Substitutions in a minibinder against riboflavin synthase

The target is riboflavin synthase from a Chloroflexota bacterium: MFTGIVETIGIVTEMDGNSLSIMAEKFSKRLFIGGSVSVKGACLTITAIENKNFTVDVVDETRRKTNLGDLKISSNVNLELPVPVTGSFDGHIVQGHIDNTVKVESILKESDSEIIKFKTDHFNGKYLIKKGFVAVDGVSLTIVDCGQDWFSIALIPHTSKHTTLGQLQVGDTTNLELDLFAKYAEKFSTS

The starting minibinder is: DDDDDDEKVEAFARFLLRFSPKHLDKIRRYFRSFLENNDDDDENSQTVKKFFRKMLRVFKKLQ

Predicted complex (target, then binder):
């Protein structure tokens, strides 16, 4: 389980076939082969560790369904290690299972924050709840407003500085994970 | 069938009960806060409120 509180930004150092290598200096002693890591919100398994780098395999389905298929050497990626069962979390419950990608439709400055609007598929609208949660590229965010095929968030300075979300531009594609509780609420209302 | 939905809610509640007491307390507080502070009447908000009320009731029953 993850929280959507990004711990550090990693840098892609190598790509070969399905293998993806990422430099994450802050993680070096906490990593182990067979451990999980969230990479832009996708839960992946560590297959190798070498110095400050770790390697994951990203299967073809994941590359097609997420923005991990768009990564290049030197790309920045949001990273989070799993939360211990006995620990606490500040964000929300994030599985690291990307539902789909969404595009940045607009970015509007509002005081110290930016309001980022994302365009999404109409089928996601039933899972979008005002004041509810989403995870975008692995970052836990509260929905400010939403419609059937869009939602907006407020990007505060802390999140902008400590995640790749501060680098977003209109037209960029991001990974979306819908809130686990919203999925279960919808599932039970239609059964 | 409402009985099938109750069984699914209870199964999910049992999954959540495997979390630490600190995580469970945060989840319960989130449910209560959403119910108290979300005054939107749209269909999605009402669906989530109904589900959260049911989850809180099931948590009390199982503990």
């Amino acid at each position: 389980m993850f929280t959507g509180i990004v711990e550090t930004i990693g840098i892609v150092t190598e790509m070969d076939g399905n293998s993806l290598s990422i430099m994450a200096e802050k993680f070096s002693k906490r990593l182990f082969i067979g451990g999980s890591v969230s990479v832009k919100g996708a839960c992946l398994t560590i297959t190798a560790i070498e110095n400050k780098n770790f390697t994951v395999d990203v299967v073809d389905e994941t590359r097609r369904k997420t923005n991990l298929g768009d990564l290049k050497i030197s790309s920045n990626v949001n990273l989070e290690l799993p939360v211990p069962v006995t620990g606490s979390f500040d964000g929300h419950i994030v599985q690291g299972h990307i539902d789909n990608t969404v595009k940045v439709e607009s970015i509007l400055k509002e005081s110290d924050s930016e309001i980022i609007k994302f365009k999404t598929d109409h089928f996601n609208g039933k899972y979008l709840i005002k004041k509810g949660f989403v995870a975008v590229d692995g970052v836990s965010l509260t929905i400010v407003d939403c419609g059937q095929d869009w939602f907006s968030i407020a990007l505060i300075p802390h999140t902008s500085k400590h995640t790749t979300l501060g680098q977003l531009q209109v037209g960029d594609t991001t990974n979306l994970e819908l809130d686990l509780f919203a999925k279960y609420a919808e599932k039970f209302s239609t059964s | 069938d409402d009985d099938d939905d109750d069984e699914k809610v209870e199964a999910f509640a049992r999954f959540l009960l495997r979390f630490s007491p600190k995580h469970l307390d945060k989840i319960r507080r989130y449910f209560r806060s959403f119910l108290e502070n979300n005054d939107d009447d749209d269909e999605n908000s009402q669906t989530v409120k109904k589900f959260f009320r049911k989850m809180l009731r099931v948590f009390k029953k199982l503990q």

All structures and binding effects described here are predicted by computation, and none has been measured.

Variant 1. What happens when the binder's His23, in helix 2, changes to Ser and its Thr47, in helix 3, to Lys?

Prediction: The variant is predicted to bind far better and becomes the current lead. His23 hydrogen-bonded to the target backbone at Val85, Gly87 and Ser88; the smaller Ser keeps the Gly87 bond and still packs against the target's Phe89. Lys47 trades threonine's contact with target Ala185 for one with Ser189 and a salt bridge to Glu186. The charge pairing plausibly helps, but neither substitution can be credited alone.

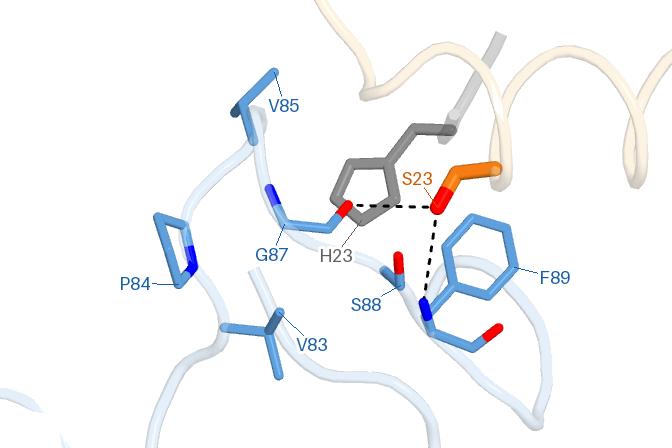
His23 to Ser near target Val85, Gly87, Ser88 and Phe89, with the old side chain gray, the new one orange and target residues blue. Throughout, dashed lines are the polar contacts of just the one model drawn; some don't hold up in repeat predictions, and the text doesn't count them.

Variant 2. How does the lead respond to Ser23 to Pro together with Phe31 to Ala, both in helix 2?

Prediction: This is a much poorer predicted binder, with no reliable placement on the target. Proline lacks the hydroxyl and backbone NH that could donate a hydrogen bond to target Gly87, while alanine lacks the ring that lay against target Phe181. Either loss could be responsible.

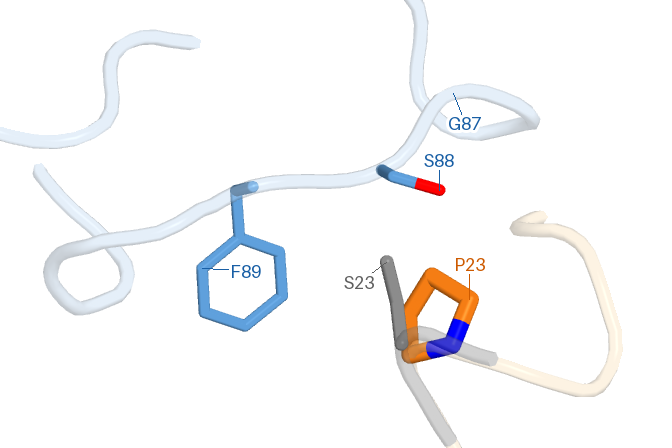
Ser23 to Pro beside target Gly87, Ser88 and Phe89, with the variant overlaid on the earlier pose.

Variant 3. What follows from Phe51 to Tyr in the binder's helix 3?

Prediction: By the model, binding is far less likely. Tyr meets the same target residues as Phe did: Tyr184, Ala185 and Phe188. Elsewhere, the binder's Lys54 reaches Phe188, but its Asp5, Lys8 and Phe19 each lose a contact. The added hydroxyl may sit poorly against this largely nonpolar surface.

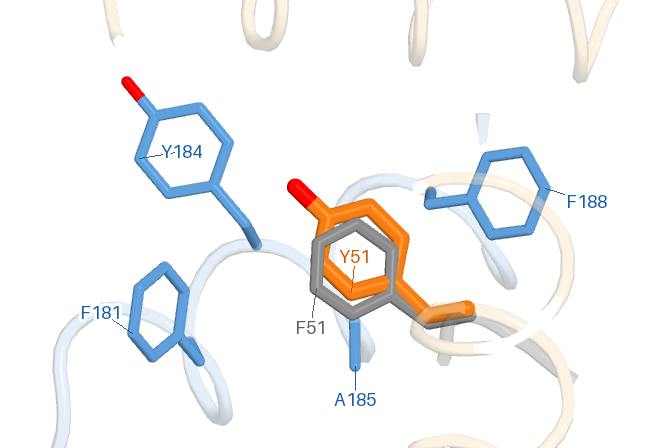
Phe51 to Tyr among target Phe181, Tyr184, Ala185 and Phe188.

Variant 4. What is the effect of Phe31 to Ser in helix 2?

Prediction: The design is predicted to bind worse. Phe31 packed against the target's Phe181, whereas Ser makes no lasting contact. Binder Asp39 gains a salt bridge to target Lys131, but this apparently cannot make up for the lost aromatic packing.

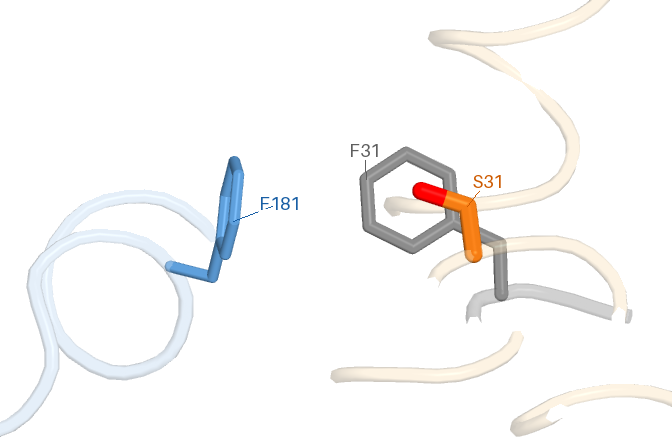
Phe31 to Ser beside target Phe181.

Variant 5. How does Phe52 to Leu, in helix 3, fare?

Prediction: Predicted binding is far worse, and the model cannot place the binder with confidence. Phe52 also rested on the target's Phe181. Leucine is hydrophobic too, so the size or flat shape of the ring probably matters, either for this contact or for the binder's own fold.

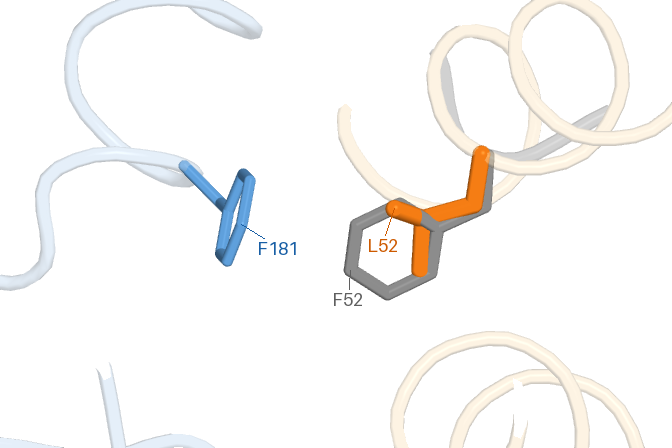
Phe52 to Leu beside target Phe181.

Variant 6. What does Asp4 to Phe do in the binder's N-terminal loop?

Prediction: It gives a better predicted binder, which takes over as the current lead. Asp4 had no consistent partner, while Phe lies against the target's Ala185, Phe188 and Ser189. The binder's Asp2 and Asp3 also gain backbone hydrogen bonds to target Thr190, though a few contacts elsewhere disappear. The ring seems to anchor the acidic tail on a nonpolar patch.

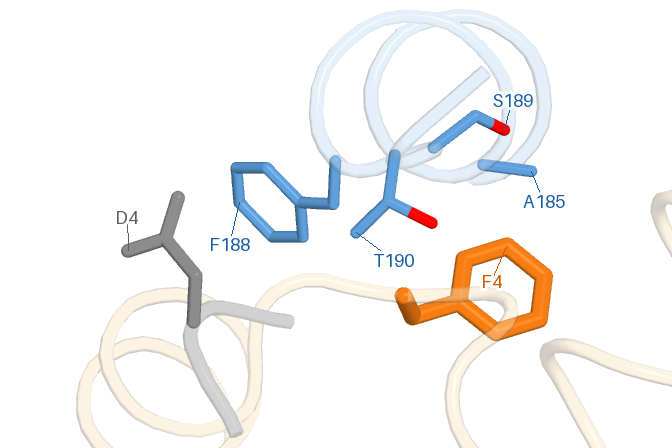
Asp4 to Phe near target Ala185, Phe188, Ser189 and Thr190, with the old binder overlaid on the new pose.

Variant 7. What comes of Ser45 to Thr in helix 3?

Prediction: The model rates this variant more likely to bind, so it is the new lead. Both side chains only graze the target's Ile129, and binder Asn44 loses its contacts with target Leu128 and Ile129. The contacts do not explain the gain.

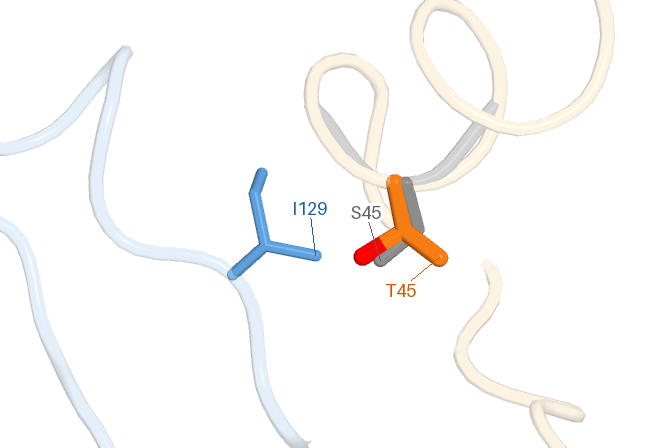
Ser45 to Thr beside target Ile129.

Variant 8. How does Phe15 to Trp, in helix 1, affect the design?

Prediction: It is predicted to bind better, and the substitution is carried forward. In the preceding lead, Phe15 made no persistent contact with the target. Trp reaches the target's Ile93 and Leu180, suggesting that its larger ring system covers hydrophobic surface that Phe left open.

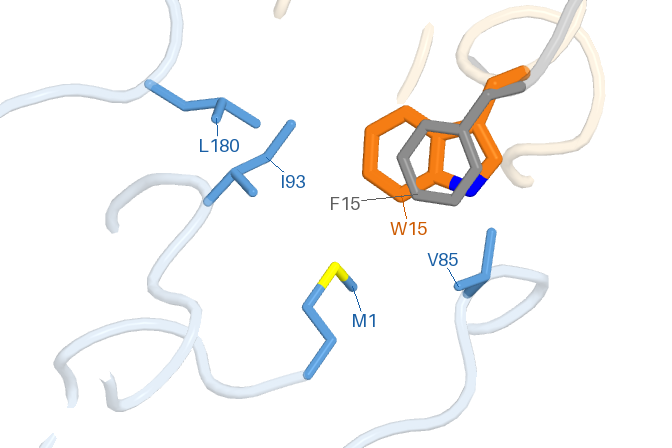
Phe15 to Trp among target Met1, Val85, Ile93 and Leu180.

Variant 9. What results from pairing Leu16 to Ile, in helix 1, with Tyr30 to Phe, in helix 2?

Prediction: The pair makes a poorer predicted binder. Position 16 still touches the target's Phe181, and position 30 still meets its Phe133 and Phe181. Isoleucine's different branching or the missing tyrosine hydroxyl could matter, but the unchanged contacts point to neither.

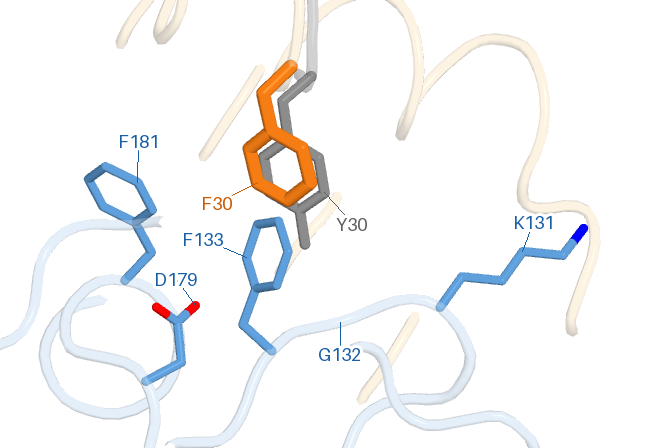
Tyr30 to Phe near target Lys131, Gly132, Phe133, Asp179 and Phe181.

Variant 10. What happens with Phe51 to Met in helix 3?

Prediction: The variant is predicted to bind much worse. Met keeps the target's Tyr184 and Ala185 and picks up Phe181, but no longer touches Phe188. A flexible chain may be a poor stand-in for a flat ring. Since Tyr also fared poorly, this site appears sensitive to both shape and polarity.

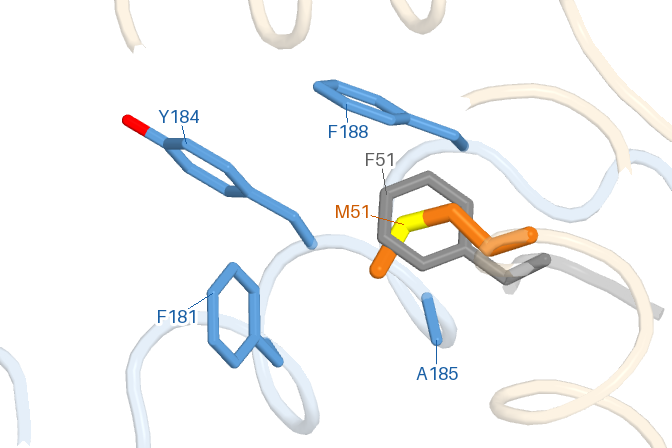
Phe51 to Met among target Phe181, Tyr184, Ala185 and Phe188.

Variant 11. What about Asp3 to Glu, in the N-terminal loop, combined with Phe51 to Leu, in helix 3?

Prediction: This design is far less likely to bind, by the model. Glu3 preserves the backbone hydrogen bonds to target Thr190, although binder Asp2 loses its own. Leu51 retains the target's Tyr184, Ala185 and Phe188 and adds Phe181. The other results at position 51 cast suspicion on Leu, but its effect is not isolated here.

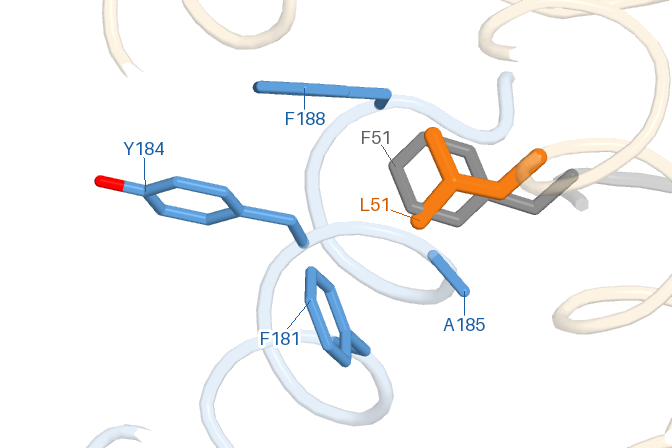
Phe51 to Leu among target Phe181, Tyr184, Ala185 and Phe188.

Variant 12. How does the lead respond to Leu16 to Lys in helix 1?

Prediction: It becomes a far poorer predicted binder. Leu16 packed on the target's Phe181, but Lys finds no stable partner. The binder's Trp15, Phe19 and Tyr30 each lose a hydrophobic contact, while a few others form. A charge at this nonpolar site probably unsettles the surrounding packing.

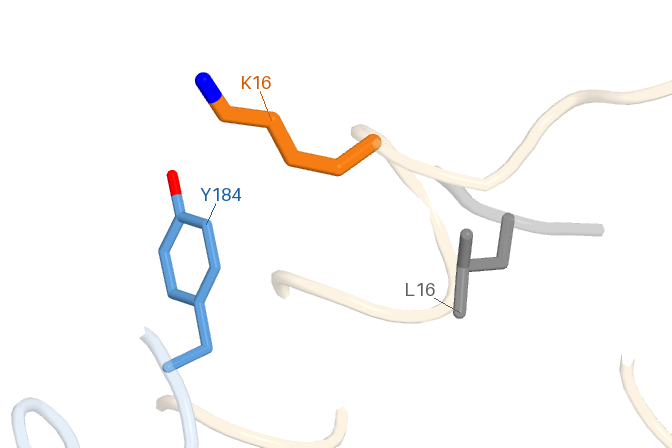
Leu16 to Lys near target Tyr184, with the old binder overlaid on the new pose.

Variant 13. What is the outcome of Phe34 to Trp in helix 2?

Prediction: The model expects far worse binding. Trp keeps phenylalanine's contact with target Ile129, and adds packing on Lys131 and a hydrogen bond to the Lys130 backbone. Binder Asp40 also forms a salt bridge with Lys130. These additions do not account for the decline, though the bulkier ring may fit awkwardly against the target's loop.

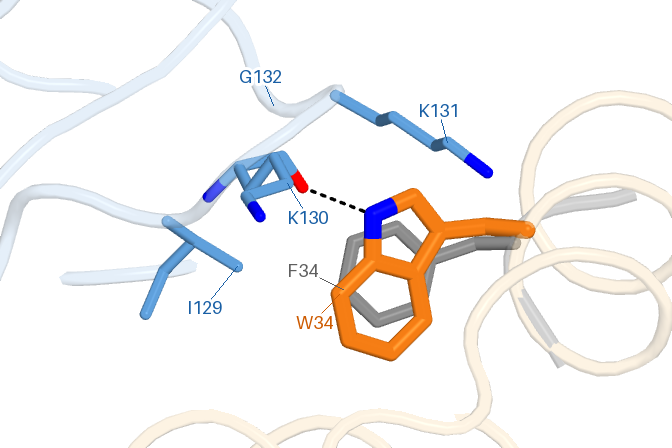
Phe34 to Trp beside target Ile129, Lys130, Lys131 and Gly132.

Variant 14. What does Asn44 to Ser do in helix 3?

Prediction: Predicted binding is about the same, and the lead keeps Asn. Both residues touch the target's Lys126, and the hydrogen bond simply moves from the target backbone at Gly125 to that at Lys126. Either small polar side chain seems able to serve.

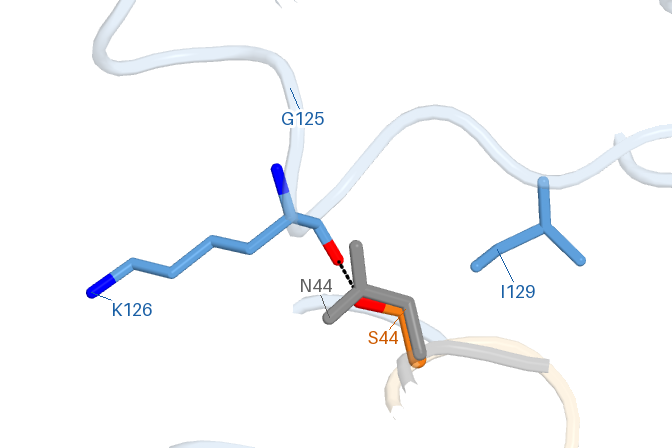
Asn44 to Ser near target Gly125, Lys126 and Ile129.

Variant 15. What follows from Phe12 to Glu in helix 1?

Prediction: The variant is predicted to bind far worse. Phe12 lay against the target's Leu180, Phe181, Tyr184 and Phe188. Glu hydrogen-bonds to Tyr184 and still touches Phe188, but gives up Leu180 and Phe181. That bond likely cannot repay the cost of putting a charge in a hydrophobic cluster.

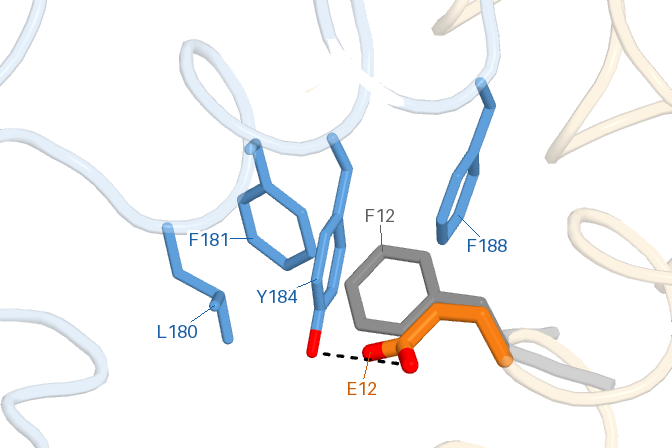
Phe12 to Glu among target Leu180, Phe181, Tyr184 and Phe188.

The best design overall is variant 8, which carries Asp4 to Phe, Phe15 to Trp, His23 to Ser, Ser45 to Thr and Thr47 to Lys. It has a confidently modelled interface and is predicted to bind far better than the starting design.

Its sequence is: DDDFDDEKVEAFARWLLRFSPKSLDKIRRYFRSFLENNDDDDENTQKVKKFFRKMLRVFKKLQ

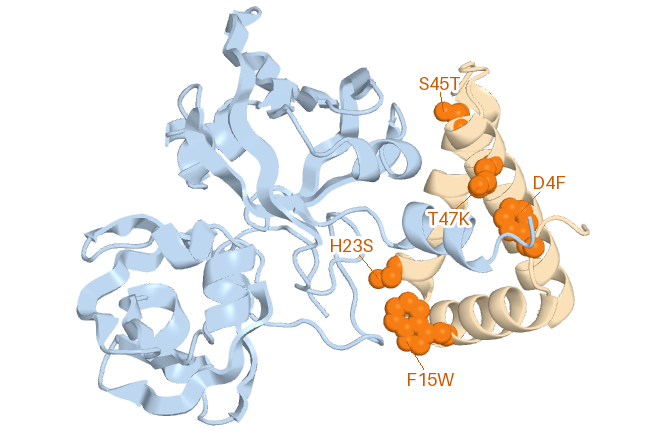
The final complex, with the target pale blue, the binder pale orange and side chains that differ from the start shown as orange spheres.

The predictions favor a binder that covers the target's helix from Leu180 to Phe188 with well-fitted hydrophobic side chains. That means Phe at binder positions 12, 31, 51 and 52, with Leu16 and Tyr30 joining the cluster around target Phe181. Phe4 extends this surface toward target Ser189, Trp15 reaches target Ile93, and Phe34 suits target Ile129.

Around this cluster, the model favors polar partners: Ser23 for the target backbone near Gly87 and Lys47 for target Glu186, which were favorable as a pair, and Asn or Ser at binder position 44. Thr is preferred to Ser at position 45, for unclear reasons.

The changes to avoid, by these predictions, are a charge at binder position 12 or 16, a smaller side chain at 31 or 52, Trp at 34, and replacement of Phe51, even by a close relative.